The target was an SRPBCC family protein from the Terrabacteria group.

Target sequence: MSNQISVTREIAAPAERVWALVSDLPRMGEWSPENQGGIWVQGSTGPVPGARFKGANRNGDKSWSTAVKVIDAEPGKRFSFLVTVGPFKIAEWAYDFEVTSDGCRVTETWTDRRNALAKKASGPASGVHDRAEHNRRGMEQTLRGLAAAANAE

Starting nanobody, numbered sequentially along the chain: DVQLVESGGGLVQPGGSLRLSCAASGFTLSDYLSGWFRQAPGKEREFIGAILPNSDETYYAVSEKGRFTISRDNSKNTLYLQMNSLRPEDTAVYYCAAFWIGTGGTPEYGKDYWGQGTLVTVSS

Here is the predicted structure of the unmutated complex.
């Protein structure tokens, strides 16, 4: 099975505007279904490579936090980050931007980075039966939310 | 008030055995992926092995080579590491840790708890 899922959406807004929205991780909760925002940590103040972020998340009555390390941050072109729990890599998220005649095409990519142990430990105790399928649905919602935010200015 | 406390470290002769304990408080250890790490001077922290949440299934790093056994006593909320046939290269600070790992690419759970470590010295 592929360890990667991509979704793509045409957005009628400049690539750099959409990039600024998605890279503003404290605001991620405005368009991501489970995200509640968060804070830059460990001396980080914004979306640059190596920056560290601690996200807040909710699904129903459950709340949790997410450790994030920014990998790529190229305005209007690419934004990516790694999600971790302790020493375990969990997932890599990436947003790639192509300029189009009416705005941009945004591709959101999720890559599973879990080793075998992390996969076994990630069972349904979280209340989500298939996190990859859950993530794909959330990815589509995130891109719809980004499109709405970029166009509502 | 979440705490992991390692004990049982000390000086042991090559070929000897030692049992480390890790007492957890403030949370139910068996709900977490819990395990052992070690760090020798000047080296990166190394994974030894872990026991799965809500299961007796264990998982060991290849370098362990069958000398170490991990167990958990749920009634005492305590994790153990039995180390046999100890060698000078096993000298390190040993840490226990517990991880809540969500499902698939999760942002759902991102908690990790660590003990402060216990020193094991293997020397004549």
């Amino acid at each position: 099975m592929s360890n990667q899922i991509s979704v793509t959406r045409e957005i009628a807004a400049p690539a750099e505007r959409v990039w600024a929205l998605v890279s503003d991780l404290p605001r991620m909760g405005e368009w991501s279904p489970e995200n509640q925002g968060g804070i830059w940590v460990q001396g980080s103040t914004g979306p640059v490579p190596g920056a560290r972020f601690k996200g807040a998340n909710r699904n129903g009555d459950k709340s949790w936090s997410t450790a994030v390390k920014v990998i790529d941050a190229e305005p209007g072109k690419r934004f990516s980050f790694l999600v971790t729990v302790g020493p375990f890599k969990i997932a890599e998220w990436a947003y790639d931007f192509e300029v189009t005649s009416d705005g941009c095409r945004v591709t959101e990519t999720w890559t599973d980075r879990r080793n075998a142990l992390a996969k076994k430990a990630s069972g349904p105790a979280s209340g989500v039966h298939d996190r990859a399928e859950h993530n794909r649905r959330g990815m589509e919602q995130t891109l719809r939310g980004l499109a709405a935010a970029a166009n509502a200015e | 008030d979440v705490q992991l406390v390692e004990s049982g470290g000390g000086l042991v002769q090559p070929g000897g055995s030692l049992r480390l304990s890790c007492a957890a408080s403030g949370f139910t250890l068996s709900d977490y992926l819990s395990g052992w790490f070690r760090q020798a001077p000047g080296k990166e922290r190394e994974f030894i092995g872990a026991i799965l949440p809500n299961s007796d299934e264990t998982y060991y790093a290849v370098s362990e080579k069958g000398r170490f056994t991990i167990s958990r006593d749920n009634s005492k909320n305590t994790l153990y590491l039995q180390m046999n046939s100890l060698r000078p290269e096993d000298t390190a600070v040993y840490y226990c840790a517990a991880f809540w790992i969500g499902t698939g690419g999760t942002p759902e759970y991102g908690k990790d708890y660590w003990g402060q470590g216990t020193l094991v010295t293997v020397s004549s």

All structures and binding outcomes here were predicted by computer, not measured.

The first variant changed proline 107 to glycine in CDR3, and predicted binding improved. The proline had only grazed the target's Glu34, whereas the glycine hydrogen-bonded to it through its backbone. Nearby, binder Gly104 gained a backbone hydrogen bond to target Trp93, and binder Gly102 lost one to target Ser122. Removing the proline ring frees an amide and loosens the chain, which probably let the loop settle differently. This became the parent sequence.

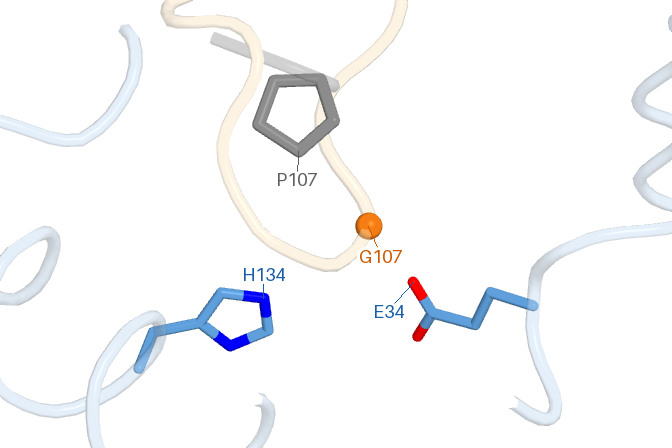
Proline 107 (gray) to glycine (orange), with target Glu34 and His134 in blue. Here and below, any dashes link polar atoms that lie close in one sampled model; the text follows the consensus of the predictions, so the two can differ.

Mutating threonine 103 to glutamate together with tyrosine 109 to lysine, both in CDR3, had a negative predicted effect. The threonine had rested against target Arg131, and the tyrosine against target Glu34, Asn57 and Trp64. Neither charged replacement made more than a glancing contact, and the binder shifted. The cost could not be assigned to either mutation alone.

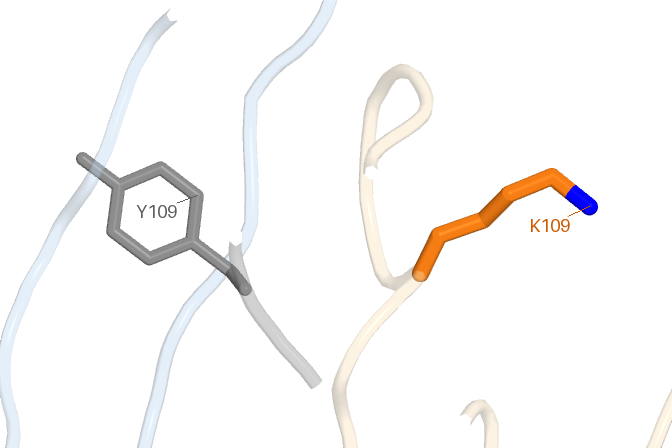
Tyrosine 109 to lysine, with no target residue near enough to draw.

Glycine 104 to isoleucine ranked far lower than the parent sequence. The backbone bond to target Trp93 disappeared, and the isoleucine found no stable partner. As the binder moved, its Thr103 and Thr106 also came away from target Arg131 and Gly138, suggesting that this version of the loop could not house the branched side chain.

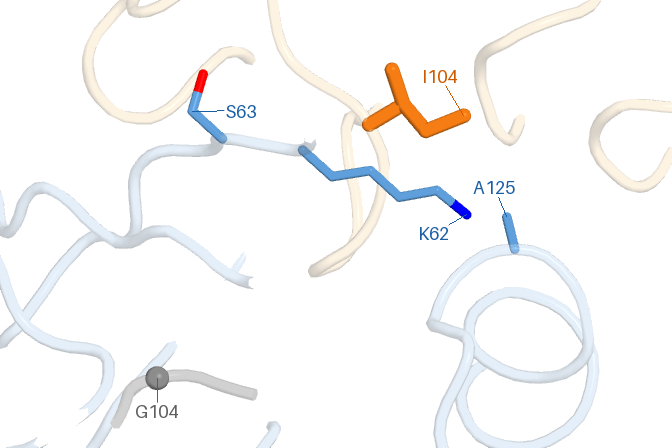
Glycine 104 to isoleucine, with target Lys62, Ser63 and Ala125.

Threonine 106 to aspartate reduced predicted binding. The threonine had lain against Gly138 in a target helix, but in the shifted complex the aspartate only brushed target Lys62 and Ser63. A helix surface at a glycine allows close approach and offers little to compensate a charge, which may explain the move.

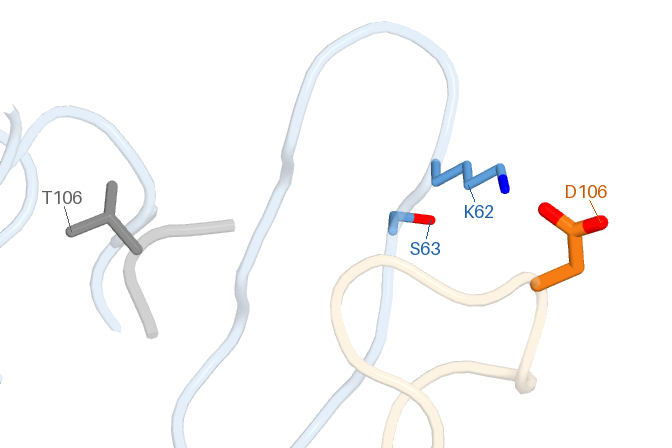
Threonine 106 to aspartate, with target Lys62 and Ser63.

In CDR2, leucine 52 to isoleucine left predicted binding essentially unchanged. The isomer kept the contact with target Lys120 and gave up the one with Ala121. The bond from binder Gly104 to target Trp93 also went, so that bond did not appear indispensable. Leucine was retained.

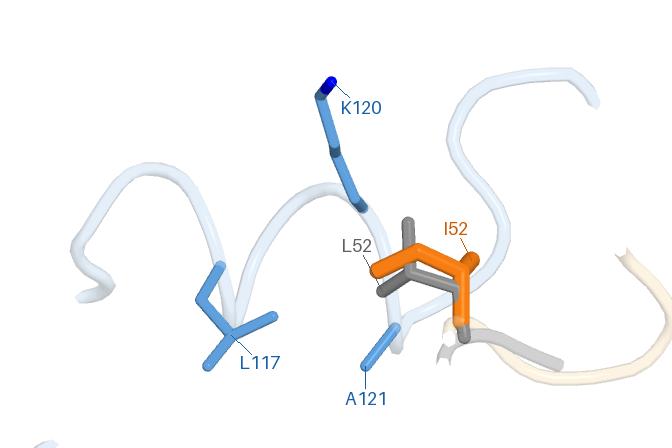
Leucine 52 to isoleucine, with target Leu117, Lys120 and Ala121.

Isoleucine 101 to asparagine, in CDR3, was predicted to be severely damaging. The isoleucine had packed against target Phe88 and Ala118 while its backbone bonded to Ser122. Asparagine held no consistent contact, and the nanobody bound in a different arrangement in the model. A polar amide was presumably a poor match for this greasy patch.

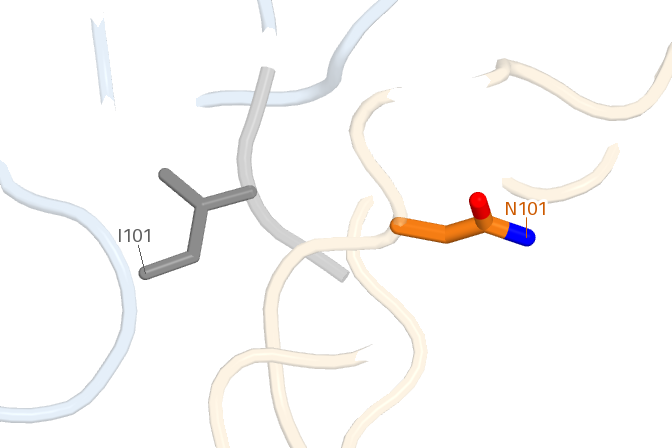
Isoleucine 101 to asparagine, with no target residue within drawing range.

Changing leucine 52 to glutamate sharply reduced predicted binding. The leucine had covered target Lys120 and Ala121, and without it the binder could not be placed reliably. Although glutamate can pair with lysine, this position seemed to depend on nonpolar contact, which both leucine and isoleucine could supply.

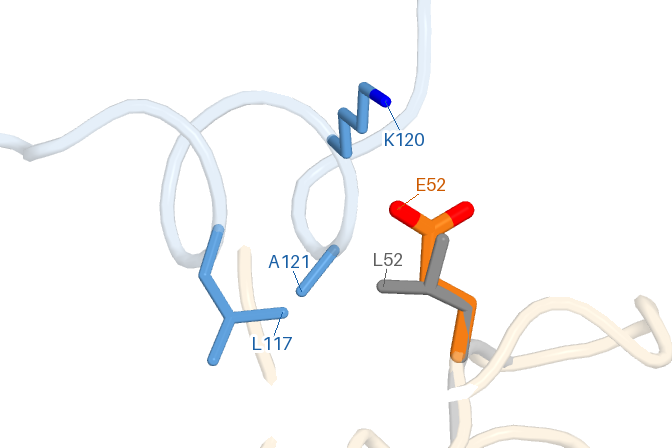
Leucine 52 to glutamate, overlaid on the parent complex with target Leu117, Lys120 and Ala121.

Next door in CDR2, proline 53 to leucine had a strongly negative predicted effect. The proline had sat against target Ala121, and the variant gave no dependable complex. Leucine may have been too bulky so close to the helix, though there were no new contacts to confirm this.

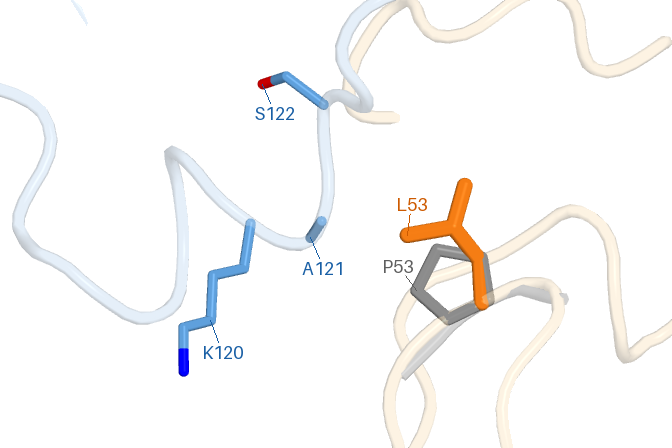
Proline 53 to leucine, overlaid on the parent complex with target Lys120, Ala121 and Ser122.

Glycine 104 to isoleucine, now paired with threonine 106 to valine, was predicted to be tolerated, ranking about level with the parent sequence. In place of glycine's backbone bond, the isoleucine packed against target Ile90, Trp110 and Arg114. The valine exchanged threonine's contact with target Gly138 for Trp93 and Met139. Valine thus offset the predicted cost of isoleucine alone, perhaps by letting both side chains settle onto a hydrophobic surface. The pair was not carried forward.

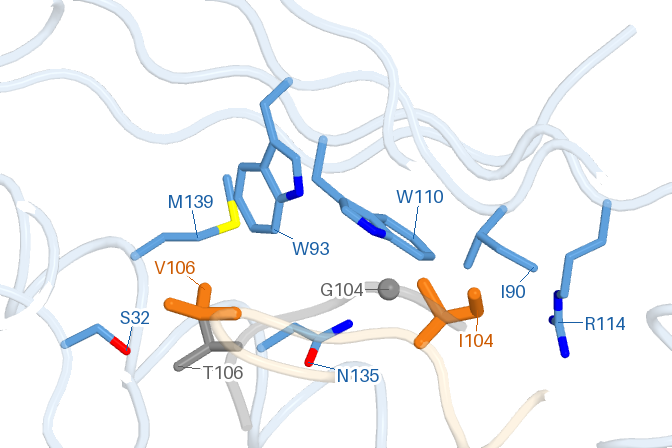
Glycine 104 to isoleucine and threonine 106 to valine, with target Ile90, Trp93, Trp110, Arg114 and Met139.

With isoleucine 101 changed to tryptophan, the design ranked far lower. No credible complex replaced the one in which isoleucine met target Phe88 and Ala118. Hydrophobicity alone was apparently insufficient, and the indole was probably too large for the space.

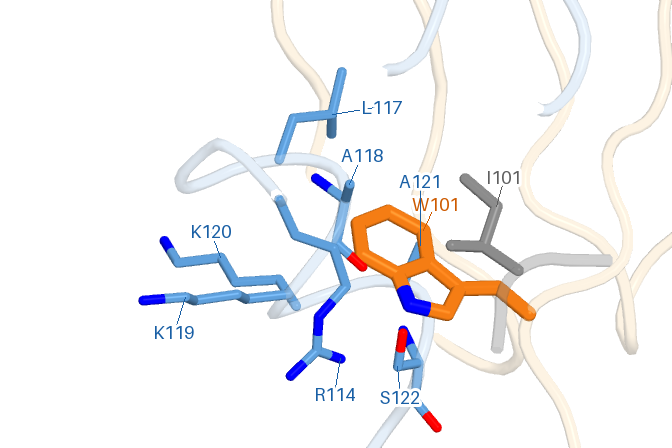
Isoleucine 101 to tryptophan, overlaid on the parent complex with target Arg114, Ala118, Ala121 and Ser122.

Tyrosine 109 to aspartate was predicted to be damaging. The ring's contacts with target Glu34, Asn57 and Trp64 vanished, and the aspartate formed no lasting ones of its own. A short carboxylate offers little surface to a tryptophan and might also have been repelled by the target's glutamate.

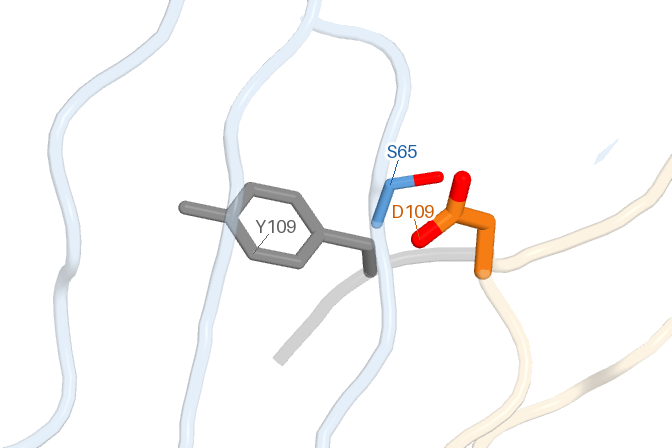
Tyrosine 109 to aspartate, with target Ser65.

When the mutation was tyrosine 109 to histidine, predicted binding was about unchanged. Histidine no longer reached target Glu34 or Asn57 but still leaned on Trp64, while binder Ile101 picked up target Ile90. Set beside the aspartate and lysine variants, this suggested that a ring against the tryptophan mattered most. The parent sequence kept its tyrosine.

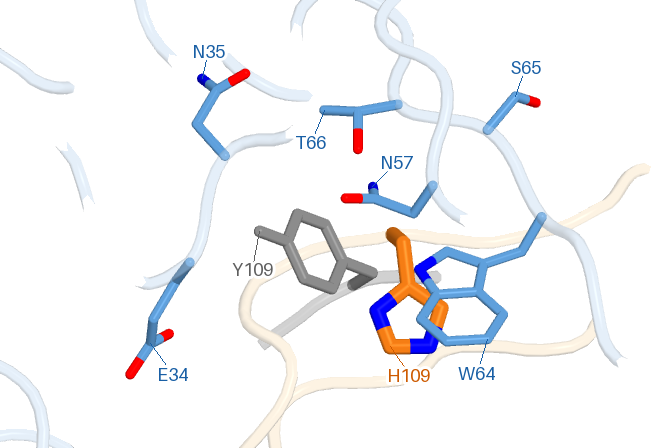
Tyrosine 109 to histidine, with target Glu34, Asn57 and Trp64.

Glutamate 108 to aspartate and lysine 111 to leucine, made together in CDR3, had a positive predicted effect. The shorter acid preserved the salt bridge to target Arg131 and now packed against it as well. Leucine met target Trp64 as lysine had, but without bringing a charge. Binder Thr106 gained a hydrogen bond to target Asn135, binder Ile101 traded target Phe88 for Ile90 and Ala121, and binder Thr103 left the arginine. Either mutation could have been responsible, and both entered the parent sequence.

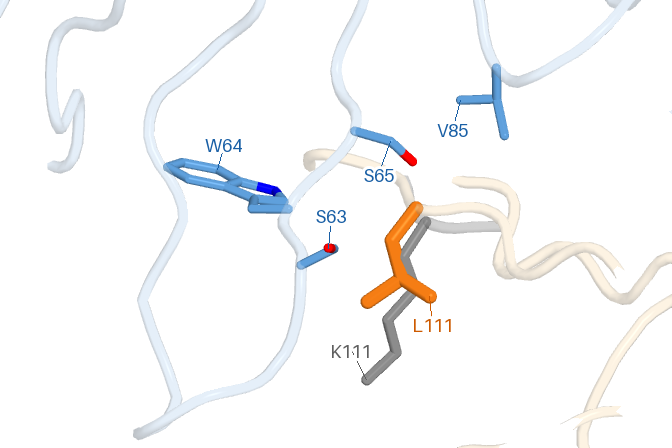
Lysine 111 to leucine, with target Ser63, Trp64, Ser65 and Val85.

Aspartate 112 to lysine, also in CDR3, greatly reduced predicted binding. The aspartate had only skimmed target Val85 and Gly86, while the lysine reached over to Trp64. Binder Ile101 lost target Ala121, and binder Thr106 lost its hydrogen bond to target Asn135. These modest changes did not readily explain so large a drop, although the charge reversal may have disturbed the loop itself.

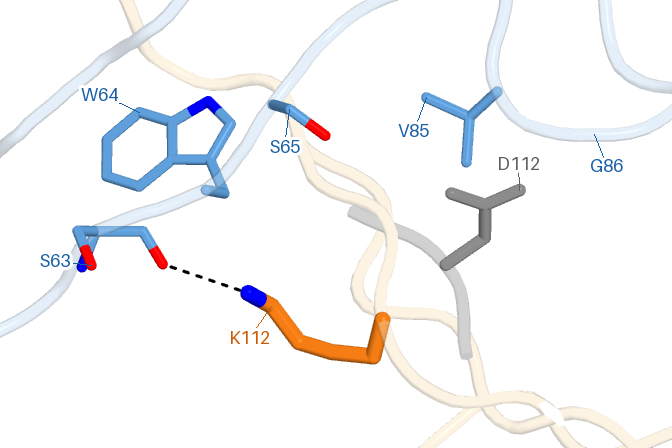
Aspartate 112 to lysine, with target Trp64, Val85 and Gly86.

Proline 53 to asparagine ranked higher than the parent sequence. Asparagine maintained the packing against target Ala121 and added a hydrogen bond to that residue's backbone, while binder Ile101 moved from target Ile90 back to Phe88. A compact amide can donate a hydrogen bond that neither a proline nor a leucine side chain can, which plausibly accounted for the difference. The mutation was carried forward.

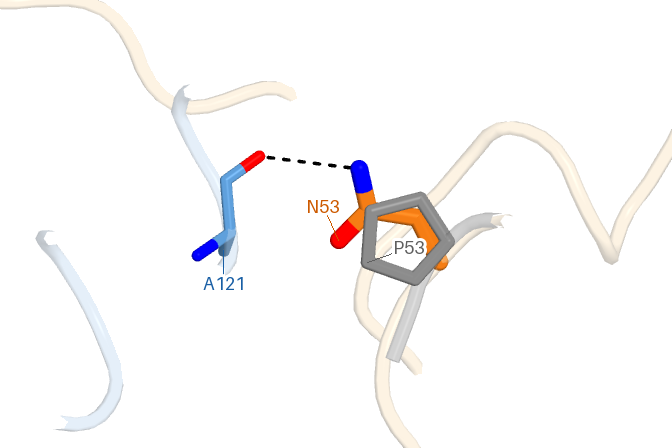
Proline 53 to asparagine, with target Ala121.

Combining phenylalanine 99 to leucine with isoleucine 101 to phenylalanine in CDR3 was predicted to be highly damaging. Binder Phe99 had spanned target Val85, Gly86, Pro87 and Phe88, and leucine reached only the ends of that stretch. The new ring at 101 added target Ile90 and Ser122 to isoleucine's contacts, but the binder shifted. Its Thr103, Gly104 and Thr106 lost their backbone bonds to target Trp110, Trp93 and Asn135, respectively. Together, the mutations seemed to have unseated the rest of the loop.

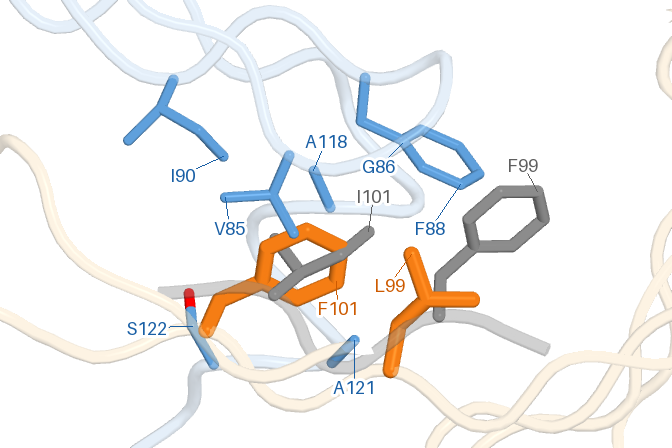
Phenylalanine 99 to leucine and isoleucine 101 to phenylalanine, with target Val85, Gly86, Phe88, Ile90 and Ala118.

A variant carrying isoleucine 101 to leucine and glycine 105 to isoleucine ranked much lower. Leucine kept most of the old contacts, swapping target Ala121 for Ile90, and the new isoleucine pressed on target Trp110 and Asn135, which glycine had scarcely touched. However, binder Thr106 lost its hydrogen bond to target Asn135 and its contact with Gly138, and binder Phe99 left target Val85. Crowding at 105 was one possible cause, but neither mutation was tested alone.

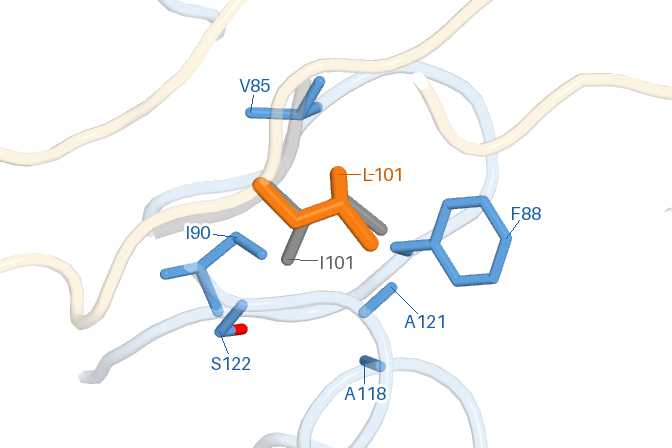
Isoleucine 101 to leucine, with target Val85, Phe88, Ile90, Ala118 and Ala121.

Glycine 104 to threonine reduced predicted binding. The bond to target Trp93 gave way to faint contacts with Arg131 and Asn135, and binder Thr103 and Thr106 lost their backbone bonds to target Trp110 and Asn135. As with isoleucine, a branched residue here appeared hard to accommodate while position 106 remained threonine.

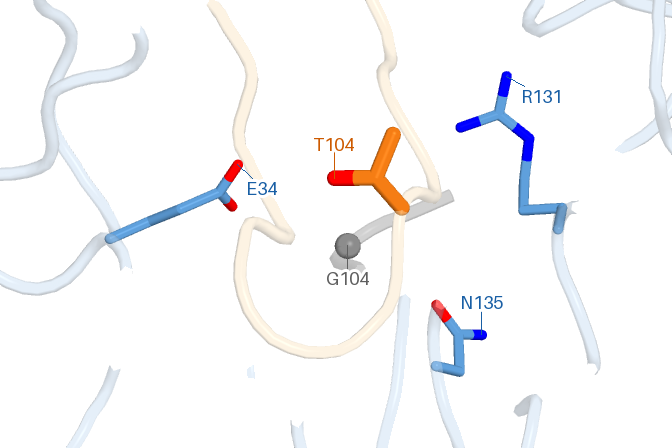
Glycine 104 to threonine, with target Glu34, Arg131 and Asn135.

The best design combined proline 53 to asparagine, proline 107 to glycine, glutamate 108 to aspartate and lysine 111 to leucine. It ranked far higher than the starting nanobody, and its interface was predicted with confidence.

Final sequence: DVQLVESGGGLVQPGGSLRLSCAASGFTLSDYLSGWFRQAPGKEREFIGAILNNSDETYYAVSEKGRFTISRDNSKNTLYLQMNSLRPEDTAVYYCAAFWIGTGGTGDYGLDYWGQGTLVTVSS

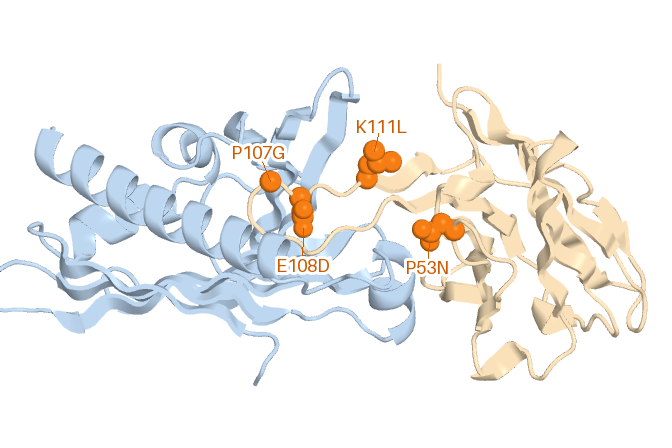
The final complex, with the target in pale blue, the binder in pale orange and the side chains that differ from the start as orange spheres.

Overall, the predictions favored a closely fitted hydrophobic center, with binder Phe99 along target residues Val85 to Phe88 and binder Ile101 between that stretch and the helix bearing target Ala118 and Ala121. Binder Leu33, Phe37 and Tyr59 added packing, and binder Glu57 formed a salt bridge with target Lys120, although none of these was varied. Against the same helix, the preference was for an aliphatic residue at binder position 52 and a compact hydrogen-bond donor, asparagine, at 53.

Further along CDR3, the predictions favored glycine at 107 and a loop from Thr103 to Thr106 whose backbone could bond to target Trp110, Trp93, His134 and Asn135. They also favored a ring at 109 and, as a pair, aspartate at 108 with leucine at 111, the leucine lying against target Trp64. They argued against acids at 52, 106 or 109, lysine at 112, leucine at 53, and a polar or very large residue at 101. Branched residues introduced alone at 104 were also disfavored, and isoleucine there was predicted to be tolerated only alongside valine at 106.